The target is the co-chaperone DjlA N-terminal domain-containing protein from bacteria.

Target sequence: MANIFRAARESLAEKLERHRNKPFLEAMMAATALLAHADEEIGLSERLALDFILENVNELKLFDVHQAVNLFRDWGNAIKKDFGTAKKQVLKAVAKFSGDEEKASLLVRASILIAKADGDFNEPEQKVIDELCQVLCLESSAVCHFEPEEEGGA

Starting binder sequence: NRMIDRMFDVIEELKKMSDSPVVQFLLEEAEQIVRIAREMAKDKNYDEDYVVRLLLQALELIIEAEPIIEKERKERNQ

Predicted structure:
């Protein structure tokens, strides 16, 4: 009962912020799916890593976890069907954040976490990470530190 | 905390999938770290960044366990 009333109180500002951050959600799910070797099902560790990302990245906290998982699964299916085409689309979605060092760094670090959660972090995955860094205009050494950006709670 | 509860749930599910001492050790260590994070999060003035780092450490142990479980499943099915 009380949860229904709280859900009805979502403000217009929260709805607008969710809309503004939807491209970042899409880029995050696309990049992580590219690194995950999306087998038929999302593994427990991959799902936990996705949940961790969604709960600890401020711009993503407003999104429903099922929406994000569905996006991840949809990207995984596209990658399985046609890797070359899907990879180009992933890089296009990620490229929107070139020049935004903080968000670009989060995209790469989340992708590394998911690649490790899949259990196969090797030379092919490293090449994909290098391509993400290149599209995002990042130096790979600058992204080795994962720090949630959280002092900005003005 | 929902992430903490989710981590306990995943740890319990993975423990059911393997009797391997290595897997059980990794998952018990992850569980202990999550318990520490839970106790710290009870303090209203807790250090959010430190709790997040603890949960990341626990997550990495869970991630290490899953490939071992999957390899065991493939060997059992052959």

All structures and effects described here are predicted by computer, and none has been measured in the laboratory.

## Design 1: M3I+L56F

Binder M3 lies against target D51, F52 and E55, and binder L56 also touches F52. What happens with a branched isoleucine at 3 and an aromatic ring at 56?

Predicted affinity is about the same, so the starting binder remains the parent, the design on which changes are made. F56 reaches target L113, but I3 no longer packs against target E55, and binder V52 loses target F52. The gains and losses may cancel.

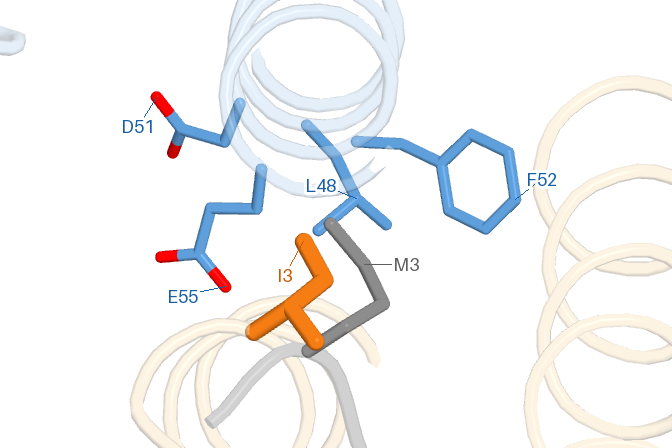
M3I beside target L48, D51, F52 and E55, with the old side chain in gray, the new one in orange and target residues in blue. The close-ups each come from a single predicted structure, whose polar contacts are dashed; the text counts only contacts that most of the models share.

## Design 2: L14V+L55F

Binder L14 rests on target L44, while binder L55 only grazes target F52. What comes of shrinking the first and enlarging the second?

Predicted affinity falls, and the parent stays. The variant cannot be placed reliably on the target, so its contacts are unknown. Valine may be too short to reach L44, or the new ring may crowd its neighbors.

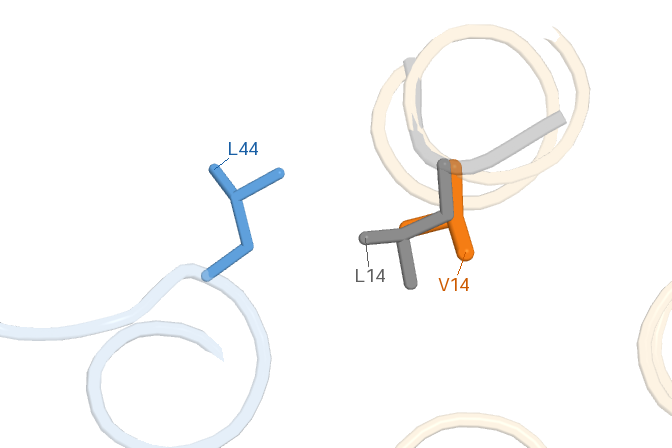
L14V overlaid on the parent's pose, next to target L44.

## Design 3: R2Y+L59V

Binder R2 hardly reaches target E55, whereas binder L59 nestles among target L48, A49, F52 and L113. How do tyrosine and valine fare in their places?

This pair has lower predicted affinity and is dropped. No dependable binding position emerges. The shorter valine plausibly leaves a gap in a hydrophobic patch, though its effect cannot be separated from that of R2Y.

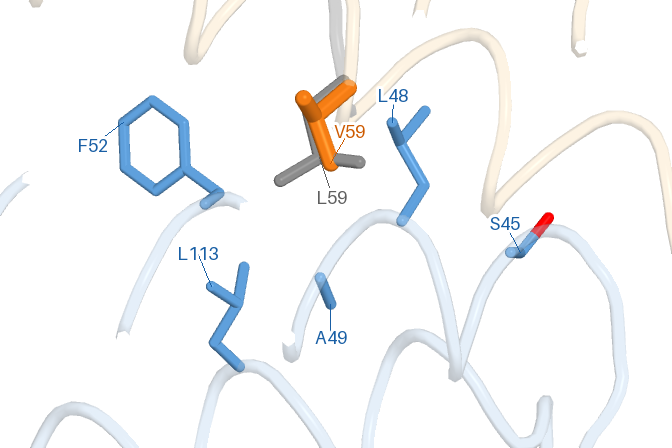
L59V overlaid on the parent's pose, among target S45, L48, A49, F52 and L113.

## Design 4: M3K+I63Q

Binder M3 contacts target D51, F52 and E55, and binder I63 contacts target A117. What if both nonpolar side chains become polar?

Predicted affinity is lower, so neither change is kept. The modelled complex is too uncertain to read. Lysine could in principle pair with the nearby acids, but both changes may give up useful hydrophobic packing.

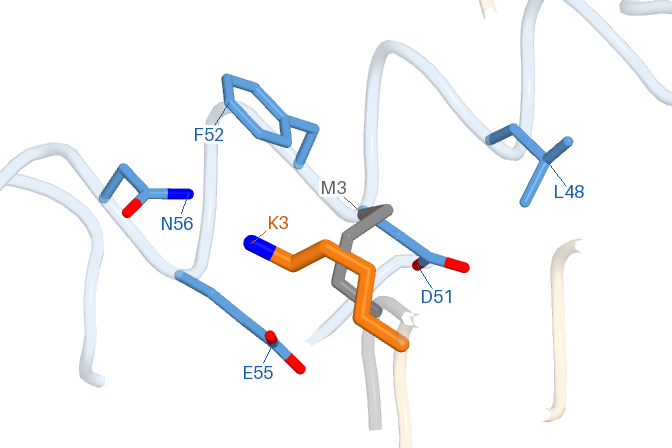
M3K with target L48, D51, F52, E55 and N56.

## Design 5: R6H+I63M

Binder R6 forms a salt bridge with target D51 and touches L48, close to the target's positive R47. Binder I63 sits against target A117. How does the design respond to histidine at 6 and methionine at 63?

The parent stands, because predicted affinity falls. There is no trustworthy structure to inspect. Histidine, shorter and mostly uncharged, probably cannot keep the salt bridge, and the flexible methionine may also contribute.

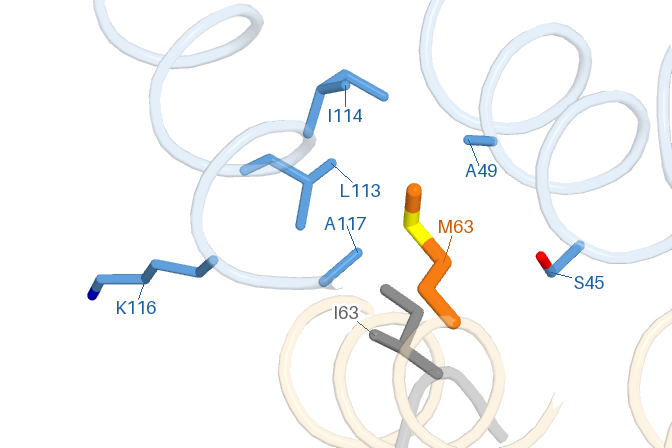
I63M with target S45, A49, L113, I114, K116 and A117.

## Design 6: V52T+I63L

Binder V52 touches target F52 and N56, and binder I63 still meets target A117. What follows from adding a hydroxyl at 52 and moving the side-chain branch at 63?

Predicted affinity rises sharply, and this design becomes the parent. L63 now fits against target S45, A49 and L113, while T52 keeps target F52 and trades N56 for P148. Elsewhere, binder V10, D49 and L56 gain target L44, E151 and F146, respectively. Binder M3 loses its backbone hydrogen bond to target E55, and binder L59 loses target L113.

Leucine's shape may let the helix settle better against the target, but the gain belongs to the pair, since neither change is tested alone.

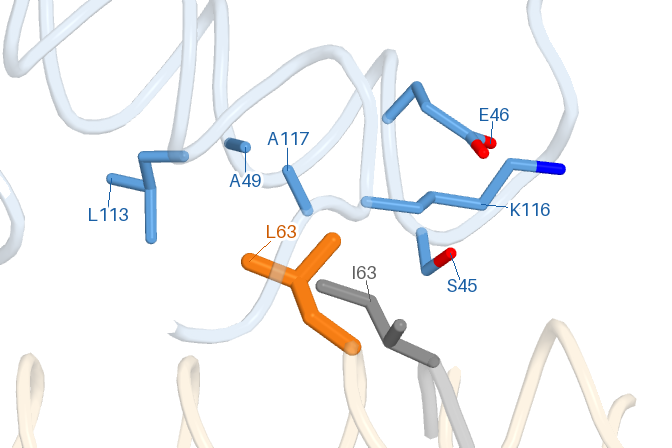
I63L with target S45, E46, A49, L113, K116 and A117.

## Design 7: L56A+E60P

In the new parent, binder L56 touches target F52, F146 and P148, and binder E60 brushes target L113 and F146. What do a small alanine and a proline do to this helix?

Predicted affinity barely moves, and the parent is retained. A56 keeps only target F52, P60 skims target L113 and A117, and binder E66 gains a hydrogen bond to the backbone of target L44. Bulk at 56 seems dispensable. Proline usually strains a helix, and the contacts do not explain why it is tolerated here.

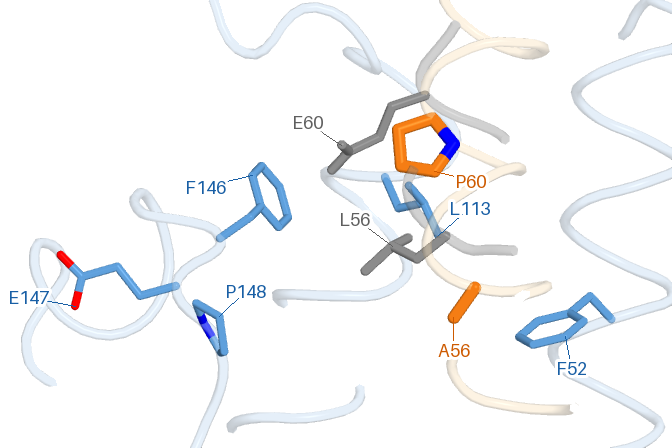
L56A+E60P with target F52, L113, F146, E147 and P148.

## Design 8: M7H+P67K

Binder M7 lies on target L48, and binder P67 makes no lasting contact with the target. What is the effect of histidine at 7 and lysine at 67?

Predicted affinity is higher, and both changes pass into the parent. H7 still lies on L48. K67 packs against target K116, hydrogen-bonds to its backbone and forms a salt bridge with target D118. A positive charge likely suits this acidic stretch, and removing proline may steady the helix, although H7 could share the credit.

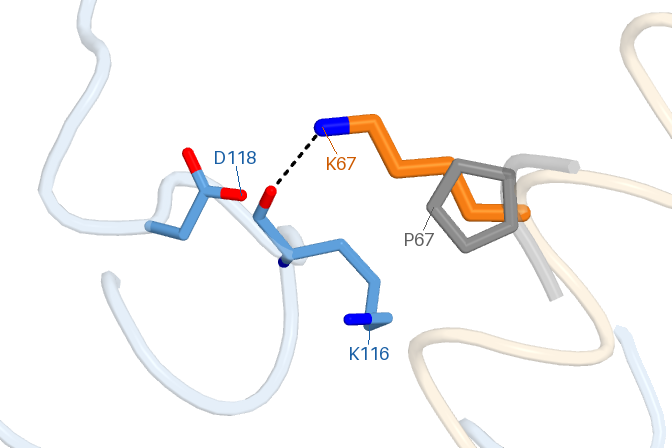
P67K with target K116 and D118.

## Design 9: L63E+E66Y

Binder L63 contacts target S45, E46, A49, L113 and K116. Binder E66 hydrogen-bonds to target S45 and to the backbone of L44 and S45. What if 63 becomes acidic and 66 aromatic?

Predicted affinity falls steeply, and the pair is discarded. The variant has no reliable placement, but the parent suggests reasons. E66 appears to cap the start of a target helix, where exposed backbone NH groups welcome a carboxylate that tyrosine lacks. Glutamate at 63 would also bring charge into a partly nonpolar site beside target E46.

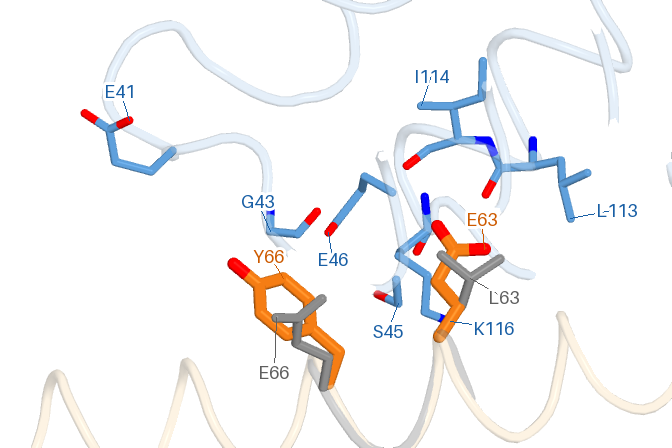
L63E+E66Y overlaid on the parent's pose, near target G43, S45, E46, L113 and K116.

## Design 10: H7Y+L59W

Binder H7 and L59 both touch target L48, and L59 also meets target A49 and F52. How does this patch take to larger aromatic side chains?

The result is much lower predicted affinity, leaving the parent in place. New contacts cannot be assigned with confidence. Tryptophan may be too large for the space, just as valine may have been too small, though tyrosine at 7 could add to the crowding.

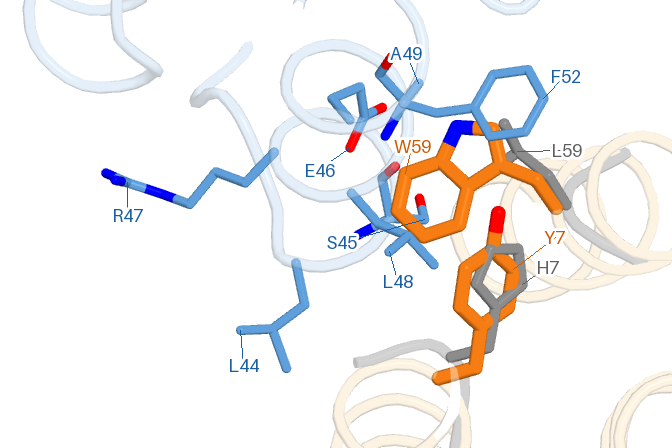
H7Y+L59W overlaid on the parent's pose, facing target L44, S45, L48, A49 and F52.

## Design 11: R2W+E70R

Binder R2 makes only glancing contact with target E55, and binder E70 sits near the like charges of target E40 and E46. What happens with tryptophan at 2 and a reversed charge at 70?

Predicted affinity rises, making this the new parent. W2 lies against target D51 and E55 and hydrogen-bonds to E55. R70 forms salt bridges with target E46 and D118 and hydrogen-bonds to the backbone of target E41 and A117. Binder K67 now pairs with target D120 and touches A117 and G119.

Turning repulsion into attraction is a likely benefit, and the added packing at 2 may help too.

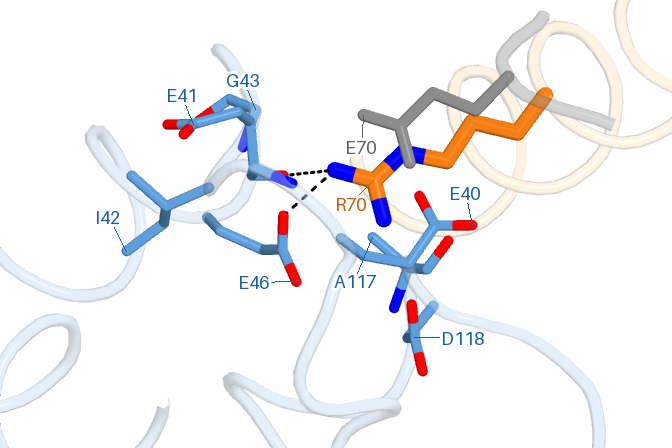
E70R with target E40, E41, E46, A117 and D118.

## Design 12: E13Q+R76A

Binder E13 rests against target L44, while binder R76 has no consistent partner on the target. Does removing their charges matter?

Predicted affinity is essentially unchanged, and the parent carries on. Q13 touches L44 as before, and A76 has no regular contact either. The contact at 13 probably depends on the carbon chain that glutamate and glutamine share.

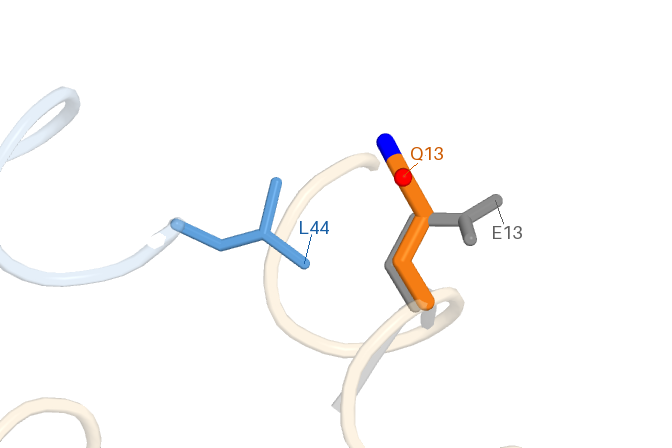
E13Q beside target L44.

## Design 13: V10I+L56M

Binder V10 contacts target L44 and L48, and binder L56 now contacts target F52 and L113. Where do these conservative hydrophobic swaps lead?

They lead to lower predicted affinity and are not kept. I10 has the same partners, M56 exchanges target L113 for F146, and binder W2 loses its hydrogen bond to target E55. The extra bulk at 10 might nudge the first helix, but the contacts offer no firm explanation.

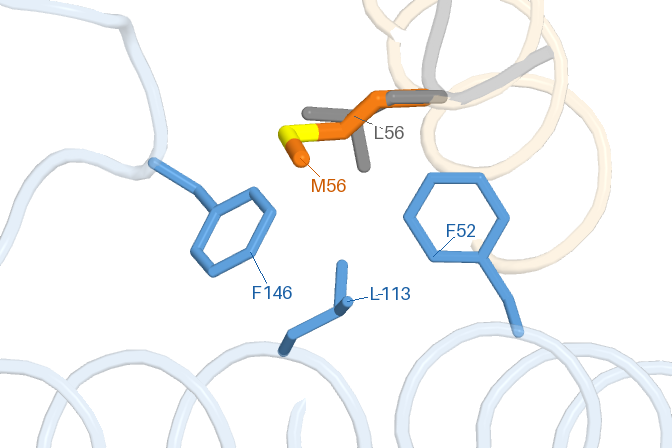
L56M with target F52, L113 and F146.

## Design 14: E66R+K67L

Binder E66 hydrogen-bonds to the backbone of target L44 and S45, yet lies near the negative target E46. Binder K67 forms a salt bridge with target D120. What results from making 66 positive and 67 nonpolar?

Predicted affinity is far lower, and the parent is kept. No binding arrangement is predicted with confidence. Arginine cannot accept hydrogen bonds from backbone NH groups and leucine cannot form a salt bridge, losses that probably outweigh any attraction to E46.

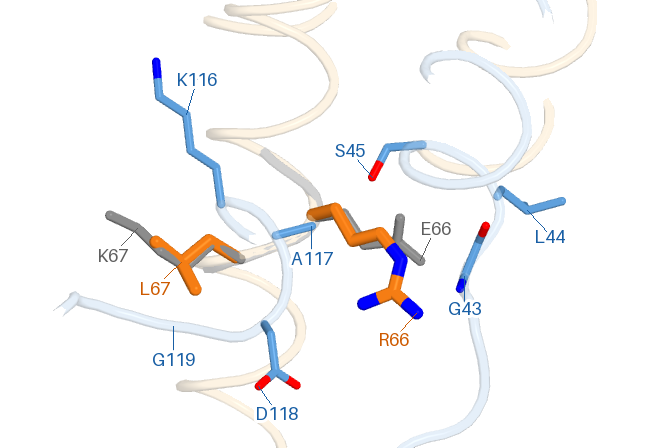
E66R+K67L overlaid on the parent's pose, near target G43, L44, S45, A117, D118 and G119.

## Design 15: H7E+L59E

Binder H7 leans on target L48, and binder L59 covers target L48, A49 and F52. How does glutamate do at both positions?

A large fall in predicted affinity rules out the pair. The variant's position on the target is uncertain. Burying carboxylates against nonpolar side chains would cost them their contact with water, and the nearby target D51 may repel them.

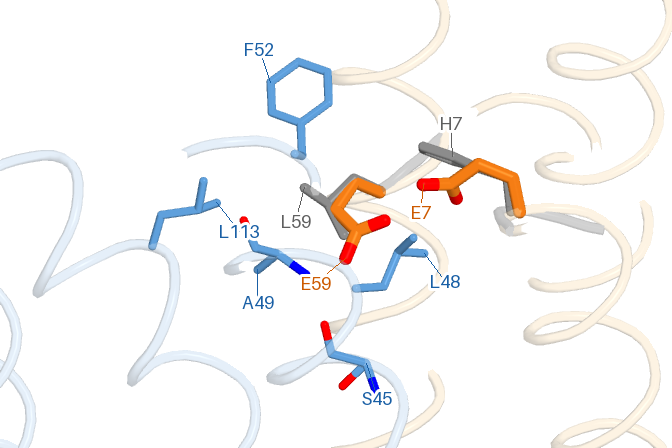
H7E+L59E overlaid on the parent's pose, with target S45, L48, A49, F52 and L113.

## Design 16: L56E+E66W

Binder L56 touches target F52 and L113, while binder E66 hydrogen-bonds to target L44 and S45. What if 56 gains a charge and 66 trades its charge for a large ring?

Predicted affinity falls a long way, so neither change is adopted. The binder shifts on the target. W66 touches target G43 and S45 and hydrogen-bonds to E46, but the bonds to L44 and S45 are gone. E56 keeps only target F52, binder L14 leaves target L44, and binder W2 loses its hydrogen bond to target E55.

Loss of the helix cap would fit all the replacements of E66, although each comes with a second change.

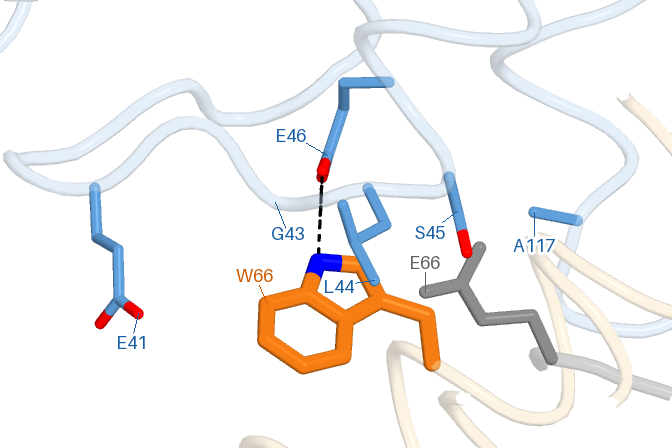
E66W with target E41, G43, L44, S45, E46 and A117.

## What this target wants

The best design overall is design 11, which carries R2W+M7H+V52T+I63L+P67K+E70R and has far higher predicted affinity than the starting binder.

Final binder sequence: NWMIDRHFDVIEELKKMSDSPVVQFLLEEAEQIVRIAREMAKDKNYDEDYVTRLLLQALELILEAEKIIRKERKERNQ

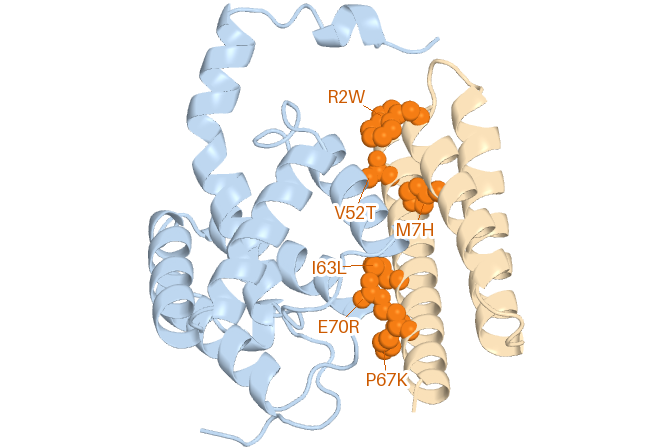
The whole final complex, with the target in pale blue, the binder in pale orange and side chains that differ from the start as orange spheres.

The predictions favor a largely nonpolar binder face over target L44, L48, A49, F52 and L113. Leucines at binder 59 and 63 form its center, supported by M3, H7, V10, L14 and I62. Binder 56 appears more tolerant of size, and charge at 13 and 76 seems to matter little.

Around that face, they favor matched polar groups: glutamate at binder 66 for the backbone of target L44 and S45, and long positive side chains at binder 67 and 70 for target E46, D118 and D120. At the other end, binder R6 pairs with target D51, and binder W2 lies over target D51 and E55.

Because the changes come in pairs, the role of each position is an inference. With that limit, the predictions argue against replacing binder E66 or R6, shortening L14, shrinking or enlarging L59, and putting charged or strongly polar side chains at 59 or 63.